# Side-chain chemistry at a nanobody interface with an Adlercreutzia DUF2442 protein

This site on the DUF2442 domain-containing protein from Adlercreutzia posed a problem of mixed chemistry. Carboxylates, arginines and aromatic rings shared one surface, so a binder had to accommodate charges of both signs while covering the nonpolar groups among them.

Target sequence: MFVSNGYVCASQPTPHLAVESARVVDDLCMLVTFNTGETRLFDATELLPFDAFAPLANRNVFARFSIDHGVLTWLDGDIDIAPEGLYRRTYEWQSEKIA

Starting nanobody (VHH) sequence: QVQLQESGGGLVQAGGSLRLSCAASGGNAILNFMAWFRQAPGKAREFAAGINRSGRFRDYEDSVKGRFTISRDNAKNTMYLQMNSLKPEDTAVYYCAAATYIDGPGPRDEDKYDYWGKGTQVTVSS

The predicted pose of the binder on its target:
């Protein structure tokens, strides 16, 4: 068990879990693709109550993300979230054709 | 303490519609995920539908997909379940459930939910 950016994560993180890409799809919402091949929905509004992530409420801050050595970051690294913690905070995403 | 109150249950003919509501009150917890579970007589309680705080993630059990629509209004702290094309097999007690945080693999796992309503009966006659 370890804590990353104020979140409790699994006691043994997967050694190779990494963010490969991300795409903003709505206000404070992005699809994140991990090196597992999975694409998952990240809704950053759920993190805003935590002080470390409060600046993400600004759309311009949120949209200006980077991926630094597999880690999703904002504000030149001042805000980051470990891939294992991010994975646990994202939802399984299934693209479905909706009429 | 957070309290959940369901309403809108009742008796309806097959093919009919009902809209369930779940009002959340009390406590200071932010409810990032809410869901409807249902329990038919003599069966285990099972997940029906779930929704995250923004509404951007919605999950439906296969047997209700296309017929049920989950939504929520955060200004009113209320979640809704619009149930259309109801079938006798939808007869159950419907429970509102909420969690401050749902671990990514588990919105269908009832053990992940922190708060539960007392349930509302839905009966669908042939």
């Amino acid at each position: 068990m370890f804590v990353s950016n104020g979140y409790v994560c699994a006691s043994q993180p997967t050694p190779h879990l990494a963010v490969e890409s991300a795409r903003v799809v709505d206000d404070l919402c992005m699809l994140v693709t991990f090196n597992t091949g999975e694409t998952r929905l990240f809704d950053a509004t759920e993190l805003l109550p935590f002080d470390a992530f409060a600046p993400l409420a600004n759309r311009n801050v949120f949209a200006r993300f980077s991926i630094d050595h597999g880690v999703l970051t904002w504000l030149d690294g001042d805000i980051d979230i470990a891939p294992e913690g991010l994975y646990r905070r994202t939802y399984e995403w299934q693209s479905e054709k909706i009429a | 303490q957070v309290q959940l109150q369901e309403s809108g249950g009742g008796l309806v003919q097959a093919g009919g519609s009902l809209r369930l509501s779940c009002a959340a009150s009390g406590g200071n917890a932010i409810l990032n995920f809410m869901a409807w579970f249902r329990q038919a007589p003599g069966k285990a309680r099972e997940f029906a539908a779930g929704i995250n705080r923004s509404g951007r993630f919605r999950d439906y059990e296969d047997s209700v997909k296309g017929r049920f629509t989950i939504s929520r209004d955060n200004a009113k702290n209320t979640m809704y379940l619009q149930m259309n094309s109801l079938k006798p097999e939808d007869t159950a007690v419907y429970y509102c459930a909420a969690a401050t945080y749902i671990d990514g693999p588990g919105p269908r796992d009832e053990d992940k939910y922190d708060y539960w309503g007392k349930g509302t009966q839905v009966t669908v006659s042939s």

All structures and all shifts in binding came from computation, not experiment. Residues were numbered sequentially along each chain, without an antibody numbering scheme.

In the starting model, the binder's CDR2 faced the target's acidic Asp26, Asp43 and Glu46, while CDR3 met target Arg88 and Arg89. Side chains from CDR1 and CDR2 gathered around target Tyr91. In each round, a script made replacements in the best binder so far, the incumbent, and the variant took over only if the calculation preferred it.

## Charged and polar contacts of the three loops

Round 1 combined p.Asn32Gln and p.Asp103Ser. Binder Asn32 in CDR1 had rested against target Glu46, and Asp103 in CDR3 had formed a salt bridge with target Arg88. Computed binding went down, and the starting design was kept. Gln32 still touched Glu46, while Ser103 lay against Arg88 without a charge to pair with it. The missing salt bridge was a plausible cause, although neither replacement was tested alone.

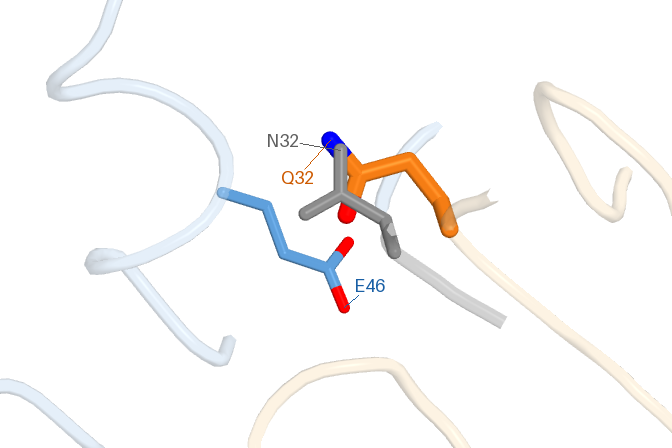
The p.Asn32Gln replacement beside target Glu46, with the old side chain in gray, the new one in orange and the target in blue. The close-ups each come from a single predicted structure, whose polar contacts are dashed; a bond that most other predictions lack is treated as absent in the text.

Round 2 introduced p.Asp103Glu and p.Pro107Val in CDR3. Asp103 had paired with target Arg88, whereas Pro107 had no consistent partner. The pair was predicted to improve binding, and this variant became the incumbent. Glu103 kept the salt bridge and also packed against Arg88, and Val107 reached target Tyr91. Binder Pro105 settled onto target Tyr87 and Arg88, and binder Phe57 onto target Leu41, while Asn32 drew away from Glu46. Broader packing around a preserved ion pair probably helped, but the credit could not be divided.

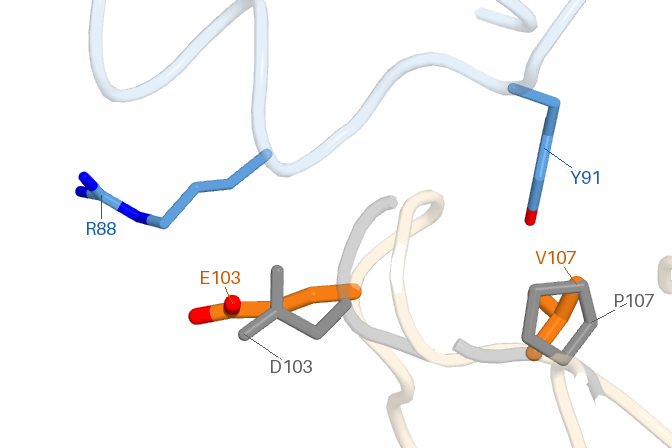
The p.Asp103Glu and p.Pro107Val replacements with target Arg88 and Tyr91.

In round 3, p.Asn52Ser shortened a CDR2 residue that had hydrogen-bonded to target Asp43 and Glu46 and touched Tyr91. The calculation strongly disfavored it. Ser52 retained only the Tyr91 contact, suggesting that its hydroxyl could not span the carboxylates as the longer amide had.

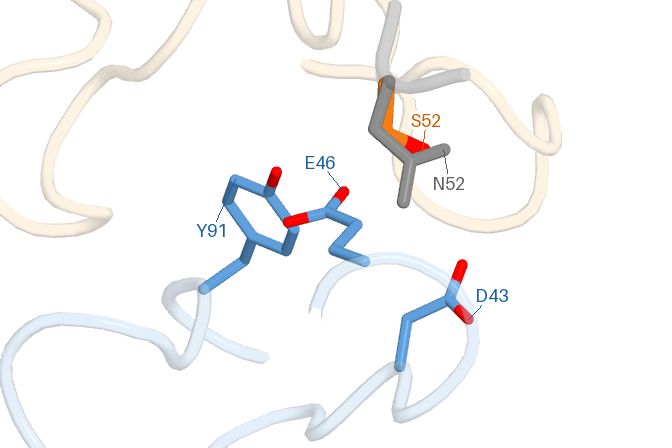
The p.Asn52Ser replacement with target Asp43, Glu46 and Tyr91.

Round 4 tested p.Arg56Thr in CDR2. In the incumbent, Arg56 lay against target Asp26 and Cys29, formed salt bridges with Asp26 and Asp43, and hydrogen-bonded to the Asp27 backbone. Computed binding fell sharply. Thr56 kept the packing but none of those polar bonds. Neighboring contacts also rearranged: binder Asn32 and Arg53 met target Glu46, but the losses included the hydrogen bond from Asn52 to that residue. A short, neutral side chain appeared poorly matched to this acidic patch.

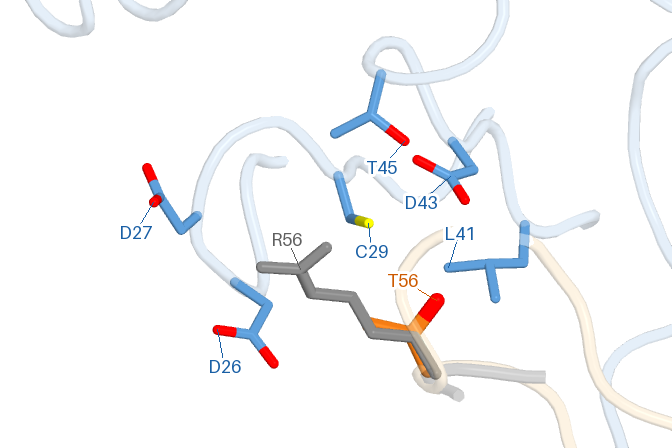
The p.Arg56Thr replacement among target Asp26, Asp27, Cys29 and Asp43.

## The surface around target Tyr91 and Arg88

Round 5 paired p.Phe57Met with p.Gly104Met. Phe57 in CDR2 had covered target Leu41 and Tyr91, and Gly104 in CDR3 had shared a backbone-to-backbone hydrogen bond with target Arg88. Together they were expected to hurt binding severely. The variant could not be placed reliably on the target, so neither the lost ring nor the added bulk could be singled out.

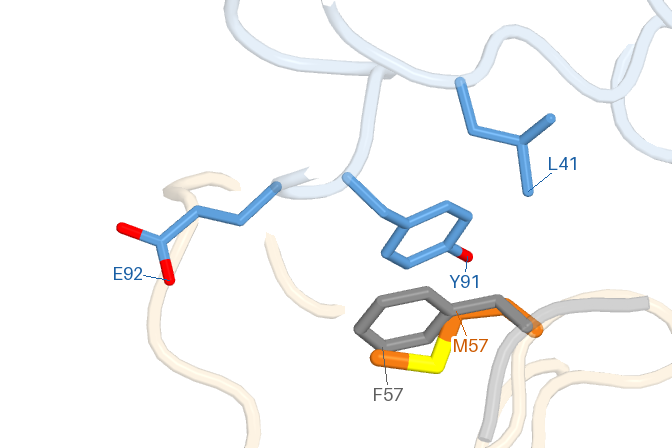
The p.Phe57Met site with target Leu41, Tyr91 and Glu92.

In round 6, p.Phe33Tyr altered a CDR1 ring resting on target Tyr91, and p.Glu103Ile altered the salt-bridge partner of target Arg88. The combination was predicted to impair binding greatly. Tyr33 still met Tyr91, but Ile103 only grazed Arg88. A salt bridge appeared between binder Lys65 and target Glu96. Loss of the Arg88 ion pair was the most visible explanation, though the added hydroxyl may have contributed.

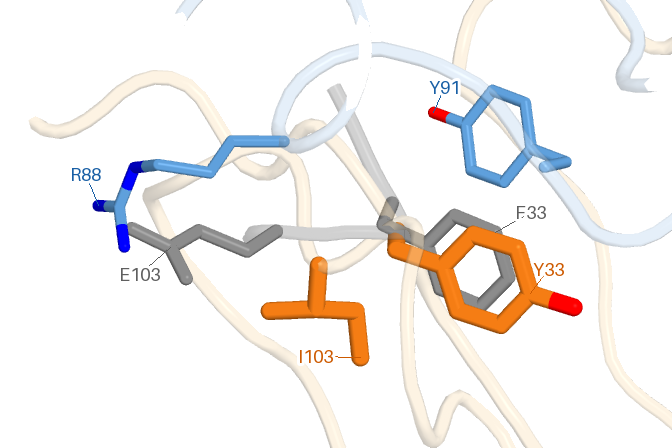
The p.Glu103Ile and p.Phe33Tyr replacements with target Arg88 and Tyr91.

Round 7 brought p.Asn32Tyr and p.Gly104Ser. Asn32 had only marginal contact with target Glu46, while Gly104 bonded to the backbone of target Arg88. This variant was heavily disfavored by the calculation. Tyr32 leaned on Glu46, and Ser104 kept the backbone bond, touched target Tyr91 and hydrogen-bonded to target Arg40 and the Thr90 backbone. However, binder Pro105 left target Tyr87 and Arg88. The new contacts may have been worth less than the packing that disappeared.

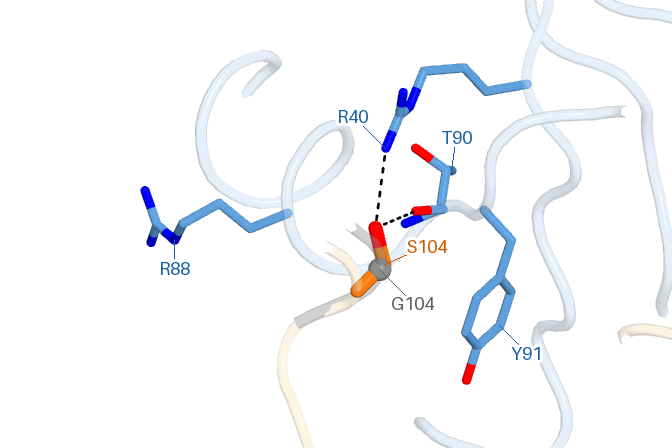
The p.Gly104Ser replacement with target Arg40, Arg88, Thr90 and Tyr91.

## CDR2 and the acidic patch

Round 8 applied p.Ser54Ile to a residue that had hydrogen-bonded to target Asp43. Computed binding dropped steeply. Ile54 lay against target Thr45 instead, and this packing apparently could not compensate for taking a hydrogen-bond donor away from the carboxylate.

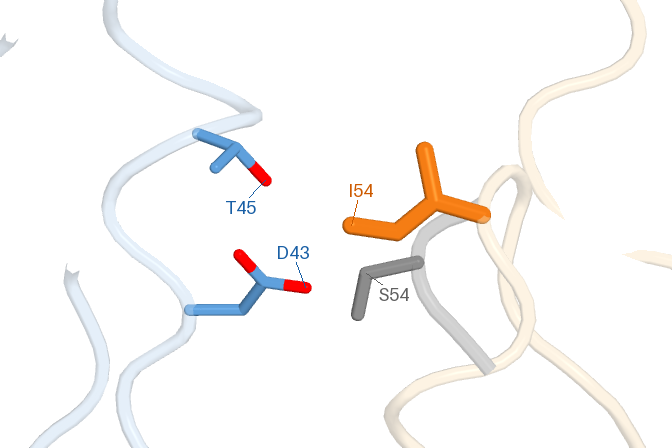
The p.Ser54Ile replacement with target Asp43 and Thr45.

In round 9, p.Arg56Asn exchanged the arginine that engaged target Asp26, Cys29, Asp43 and the Asp27 backbone. It was predicted to impair binding. Asn56 touched Cys29 and Asp43 and hydrogen-bonded to the latter, but lacked the positive charge and the link to Asp27. Retaining a polar bond may explain why the penalty was milder than with threonine.

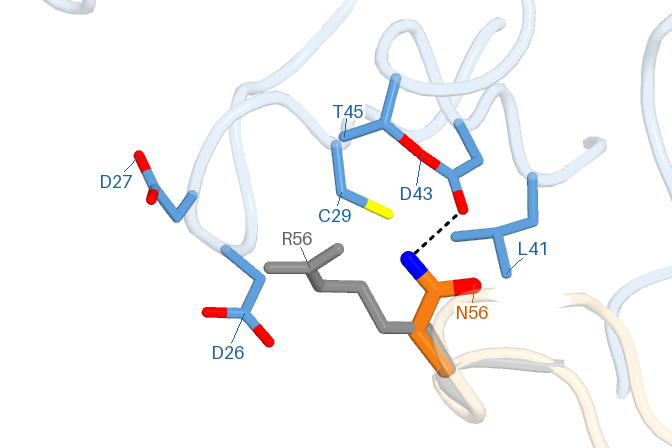
The p.Arg56Asn replacement among target Asp26, Asp27, Cys29 and Asp43.

Round 10 tested p.Arg56Lys on the same arginine, with its salt bridges to target Asp26 and Asp43 and its bond to the Asp27 backbone. Computed binding went up, and Lys56 joined Glu103 and Val107 in the incumbent. Lysine preserved the Asp27 hydrogen bond and the contact with target Cys29, but not the salt bridges. Taken with threonine and asparagine, this suggested a preference for a long cationic side chain able to reach that backbone. The contacts did not explain why lysine surpassed arginine.

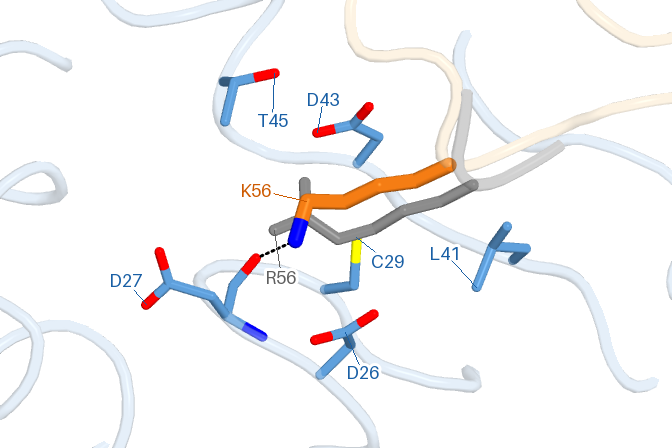
The p.Arg56Lys replacement among target Asp26, Asp27, Cys29 and Asp43.

Round 11 placed p.Asn52Trp where the amide had linked target Asp43 and Glu46 beside Tyr91. The replacement was expected to hurt binding badly. No dependable arrangement of the complex emerged. The indole was probably too large and, like serine, unable to reproduce the amide's hydrogen bonds.

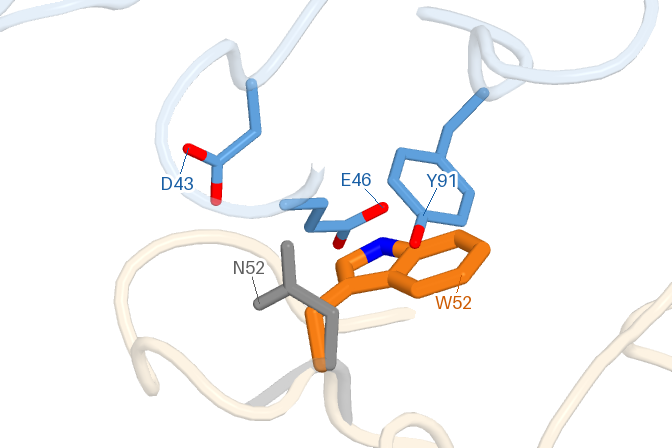
The p.Asn52Trp variant laid onto the earlier design's pose, with target Asp43, Glu46 and Tyr91.

## CDR3 and the aromatic cluster

In round 12, p.Gly104Glu added an acidic side chain to the residue bonded to the backbone of target Arg88. The calculation disfavored it by a wide margin. Glu104 packed against target Arg40 and formed a salt bridge with it, but the backbone bond vanished and binder Pro105 lost target Tyr87 and Arg88. Glycine permits close approaches and backbone angles that other residues resist, and that geometry seemed to matter more than a new ion pair.

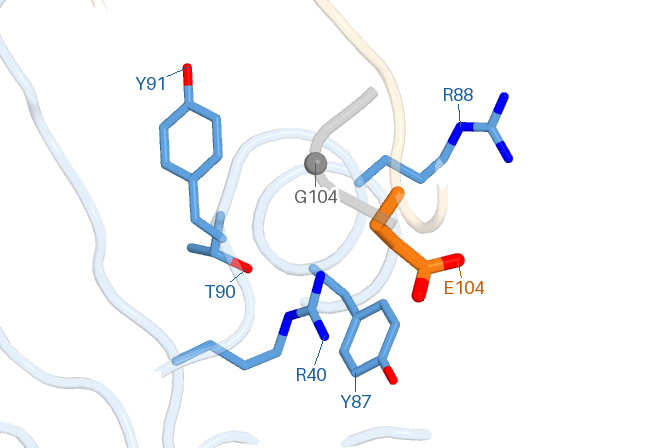
The p.Gly104Glu replacement with target Arg40, Tyr87 and Arg88.

Round 13 combined p.Phe33Val and p.Phe57Tyr. Both phenylalanines had lain against target Tyr91, with Phe57 also touching target Leu41. Computed binding declined. The new residues kept the same partners, so the contacts offered no clear explanation. Valine may have covered less of Tyr91, or the new hydroxyl may have been awkward to accommodate.

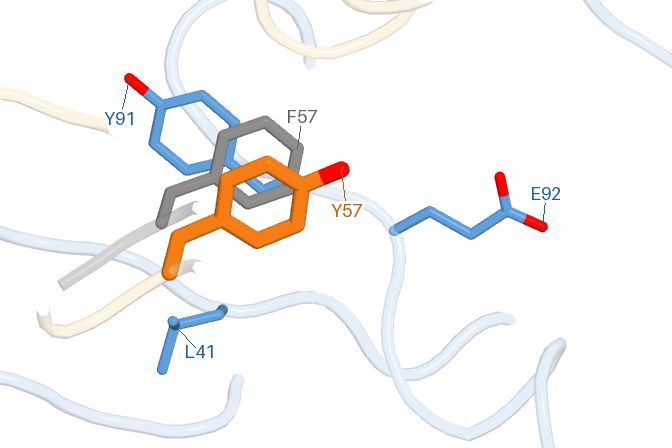
The p.Phe57Tyr replacement with target Leu41, Tyr91 and Glu92.

Round 14 joined p.Asp59Phe to p.Gly104Thr. Asp59 in CDR2 had made no lasting target contact, whereas Gly104 held the backbone of target Arg88. The pair was predicted to impair binding substantially. The binder shifted, with Phe59 on target Tyr91 and Glu92 and Thr104 on target Tyr87. Despite new packing by binder Ile30, Asn32 and Phe57, the backbone bond was lost, as was packing by Glu103 and Pro105. A branched residue may have distorted CDR3, although Phe59 could also have driven the shift.

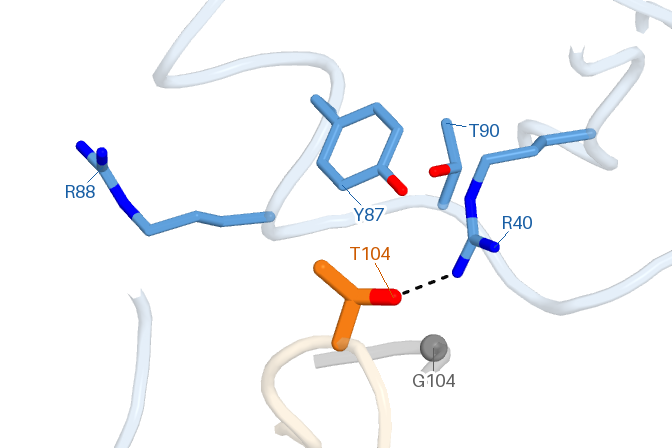
The p.Gly104Thr replacement, with the old binder laid onto the new pose, near target Arg40, Tyr87, Arg88 and Thr90.

In round 15, p.Val107Leu lengthened a CDR3 side chain that rested on target Tyr91. Computed binding went far down. Leu107 still met Tyr91, and binder Asn32 regained target Glu46, but Pro105 came away from target Tyr87 and Arg88. The extra carbon and different branching may have displaced the neighboring part of the loop.

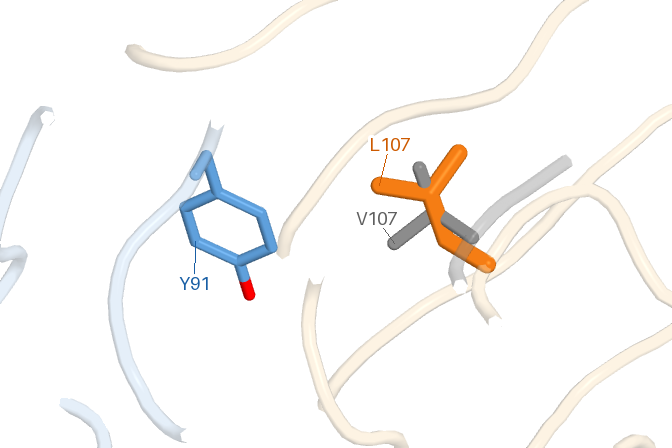
The p.Val107Leu replacement beside target Tyr91.

Round 16 tested p.Phe57Leu with p.Asp59Phe. Phe57 had spanned target Leu41 and Tyr91, and Asp59 had lacked a regular partner. The variant was strongly disfavored by the calculation. Its position on the target was too uncertain to assign contacts. A ring at position 59 apparently did not substitute for the one at 57, and may itself have been a burden.

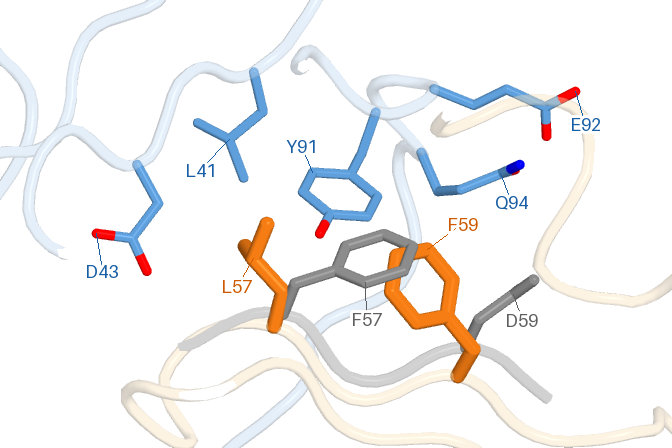
The p.Phe57Leu and p.Asp59Phe sites with target Leu41, Asp43, Tyr91, Glu92 and Gln94.

Round 17 enlarged the binder rings on target Tyr91 through p.Phe33Tyr and p.Phe57Trp; Phe57 had also touched target Leu41. A large loss of binding was predicted. Tyr33 stayed against Tyr91 and hydrogen-bonded to it and to target Glu46. Trp57 kept Tyr91 but not Leu41, and binder Asn52 no longer packed against Tyr91. Crowding by either ring could have outweighed the added hydrogen bonds.

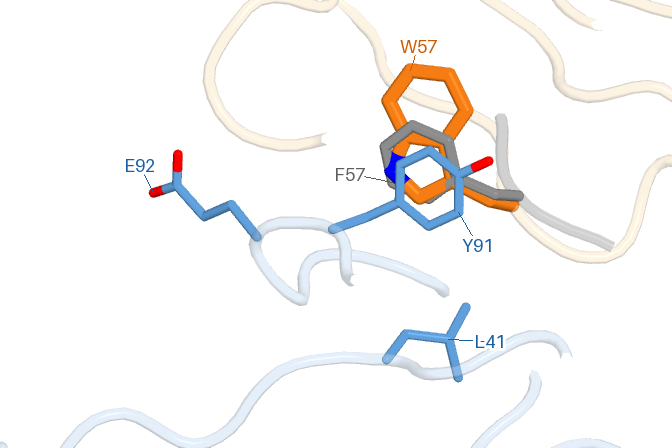
The p.Phe57Trp replacement with target Leu41, Tyr91 and Glu92.

In round 18, p.Tyr101Ser changed a CDR3 residue lying against target Arg89. It was expected to hurt binding considerably. Ser101 found no stable partner, although binder Asn32 again touched target Glu46. An aromatic face offers arginine a broad packing surface, which serine presumably could not supply.

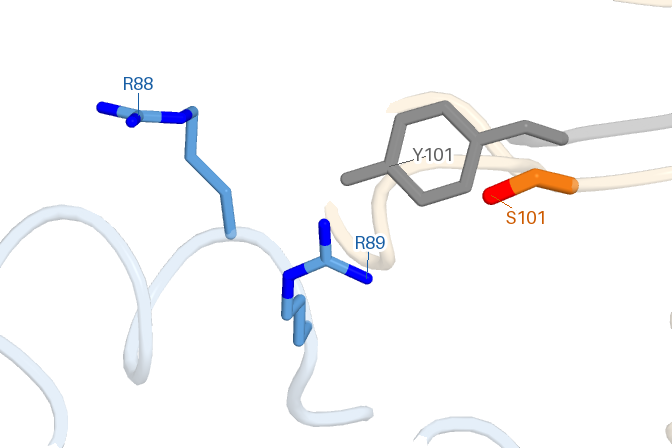
The p.Tyr101Ser replacement with target Arg88 and Arg89.

Round 19 combined p.Phe57Gln and p.Pro105Tyr. Phe57 had contacted target Leu41 and Tyr91, and Pro105 had sat against target Tyr87 and Arg88. Computed binding fell greatly, and the incumbent stood. The model gave no trustworthy placement for the variant. Either a polar amide in the aromatic cluster or the loss of proline's backbone constraint could have been responsible.

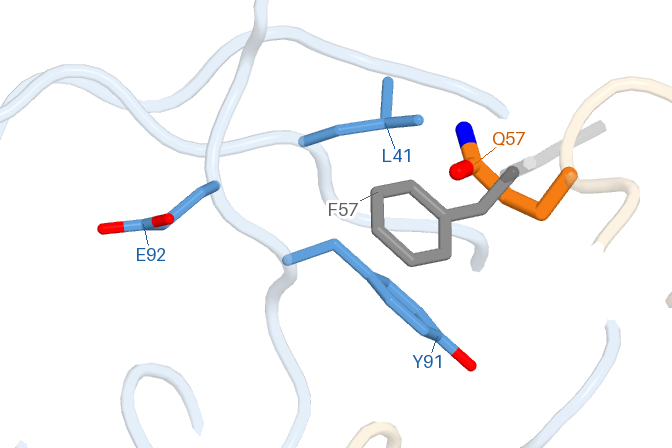
The p.Phe57Gln site with target Leu41, Tyr91 and Glu92.

## The interface as a whole

The best design overall came from round 10 and carried p.Arg56Lys, p.Asp103Glu and p.Pro107Val. The calculation strongly favored it over the start, and its interface was modelled with moderate confidence. Beyond the loops, its framework residue Lys65 hydrogen-bonded to target Gln94.

Final sequence: QVQLQESGGGLVQAGGSLRLSCAASGGNAILNFMAWFRQAPGKAREFAAGINRSGKFRDYEDSVKGRFTISRDNAKNTMYLQMNSLKPEDTAVYYCAAATYIEGPGVRDEDKYDYWGKGTQVTVSS

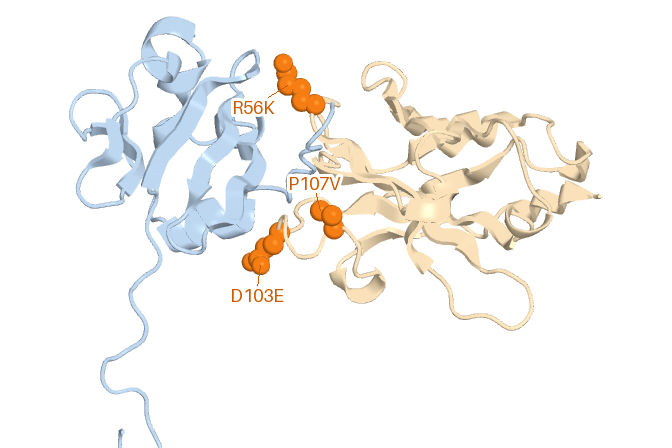
The whole final complex, with the target in pale blue, the binder in pale orange and the side chains that differ from the start as orange spheres.

At the target's acidic patch, the predictions favored hydrogen-bond donors of particular lengths: binder Asn52 for target Asp43 and Glu46, Ser54 for Asp43, and a long cation at position 56, preferably lysine, for the Asp27 backbone. Around target Tyr91, they favored the nonpolar set of binder Phe33, Phe57 and Val107, although the phenylalanines were only ever replaced alongside another residue. Along target Tyr87 to Arg89, they favored the ring of binder Tyr101, a carboxylate at 103, and Gly104 followed by a closely seated Pro105.

The predictions argued against shrinking or enlarging binder Asn52, making position 54 hydrophobic, placing a short neutral residue at 56, removing the ring at 101, giving position 104 a side chain, or extending Val107 to leucine. New hydrogen bonds and salt bridges did not raise computed binding when they came with the loss of CDR3's close fit around target Arg88.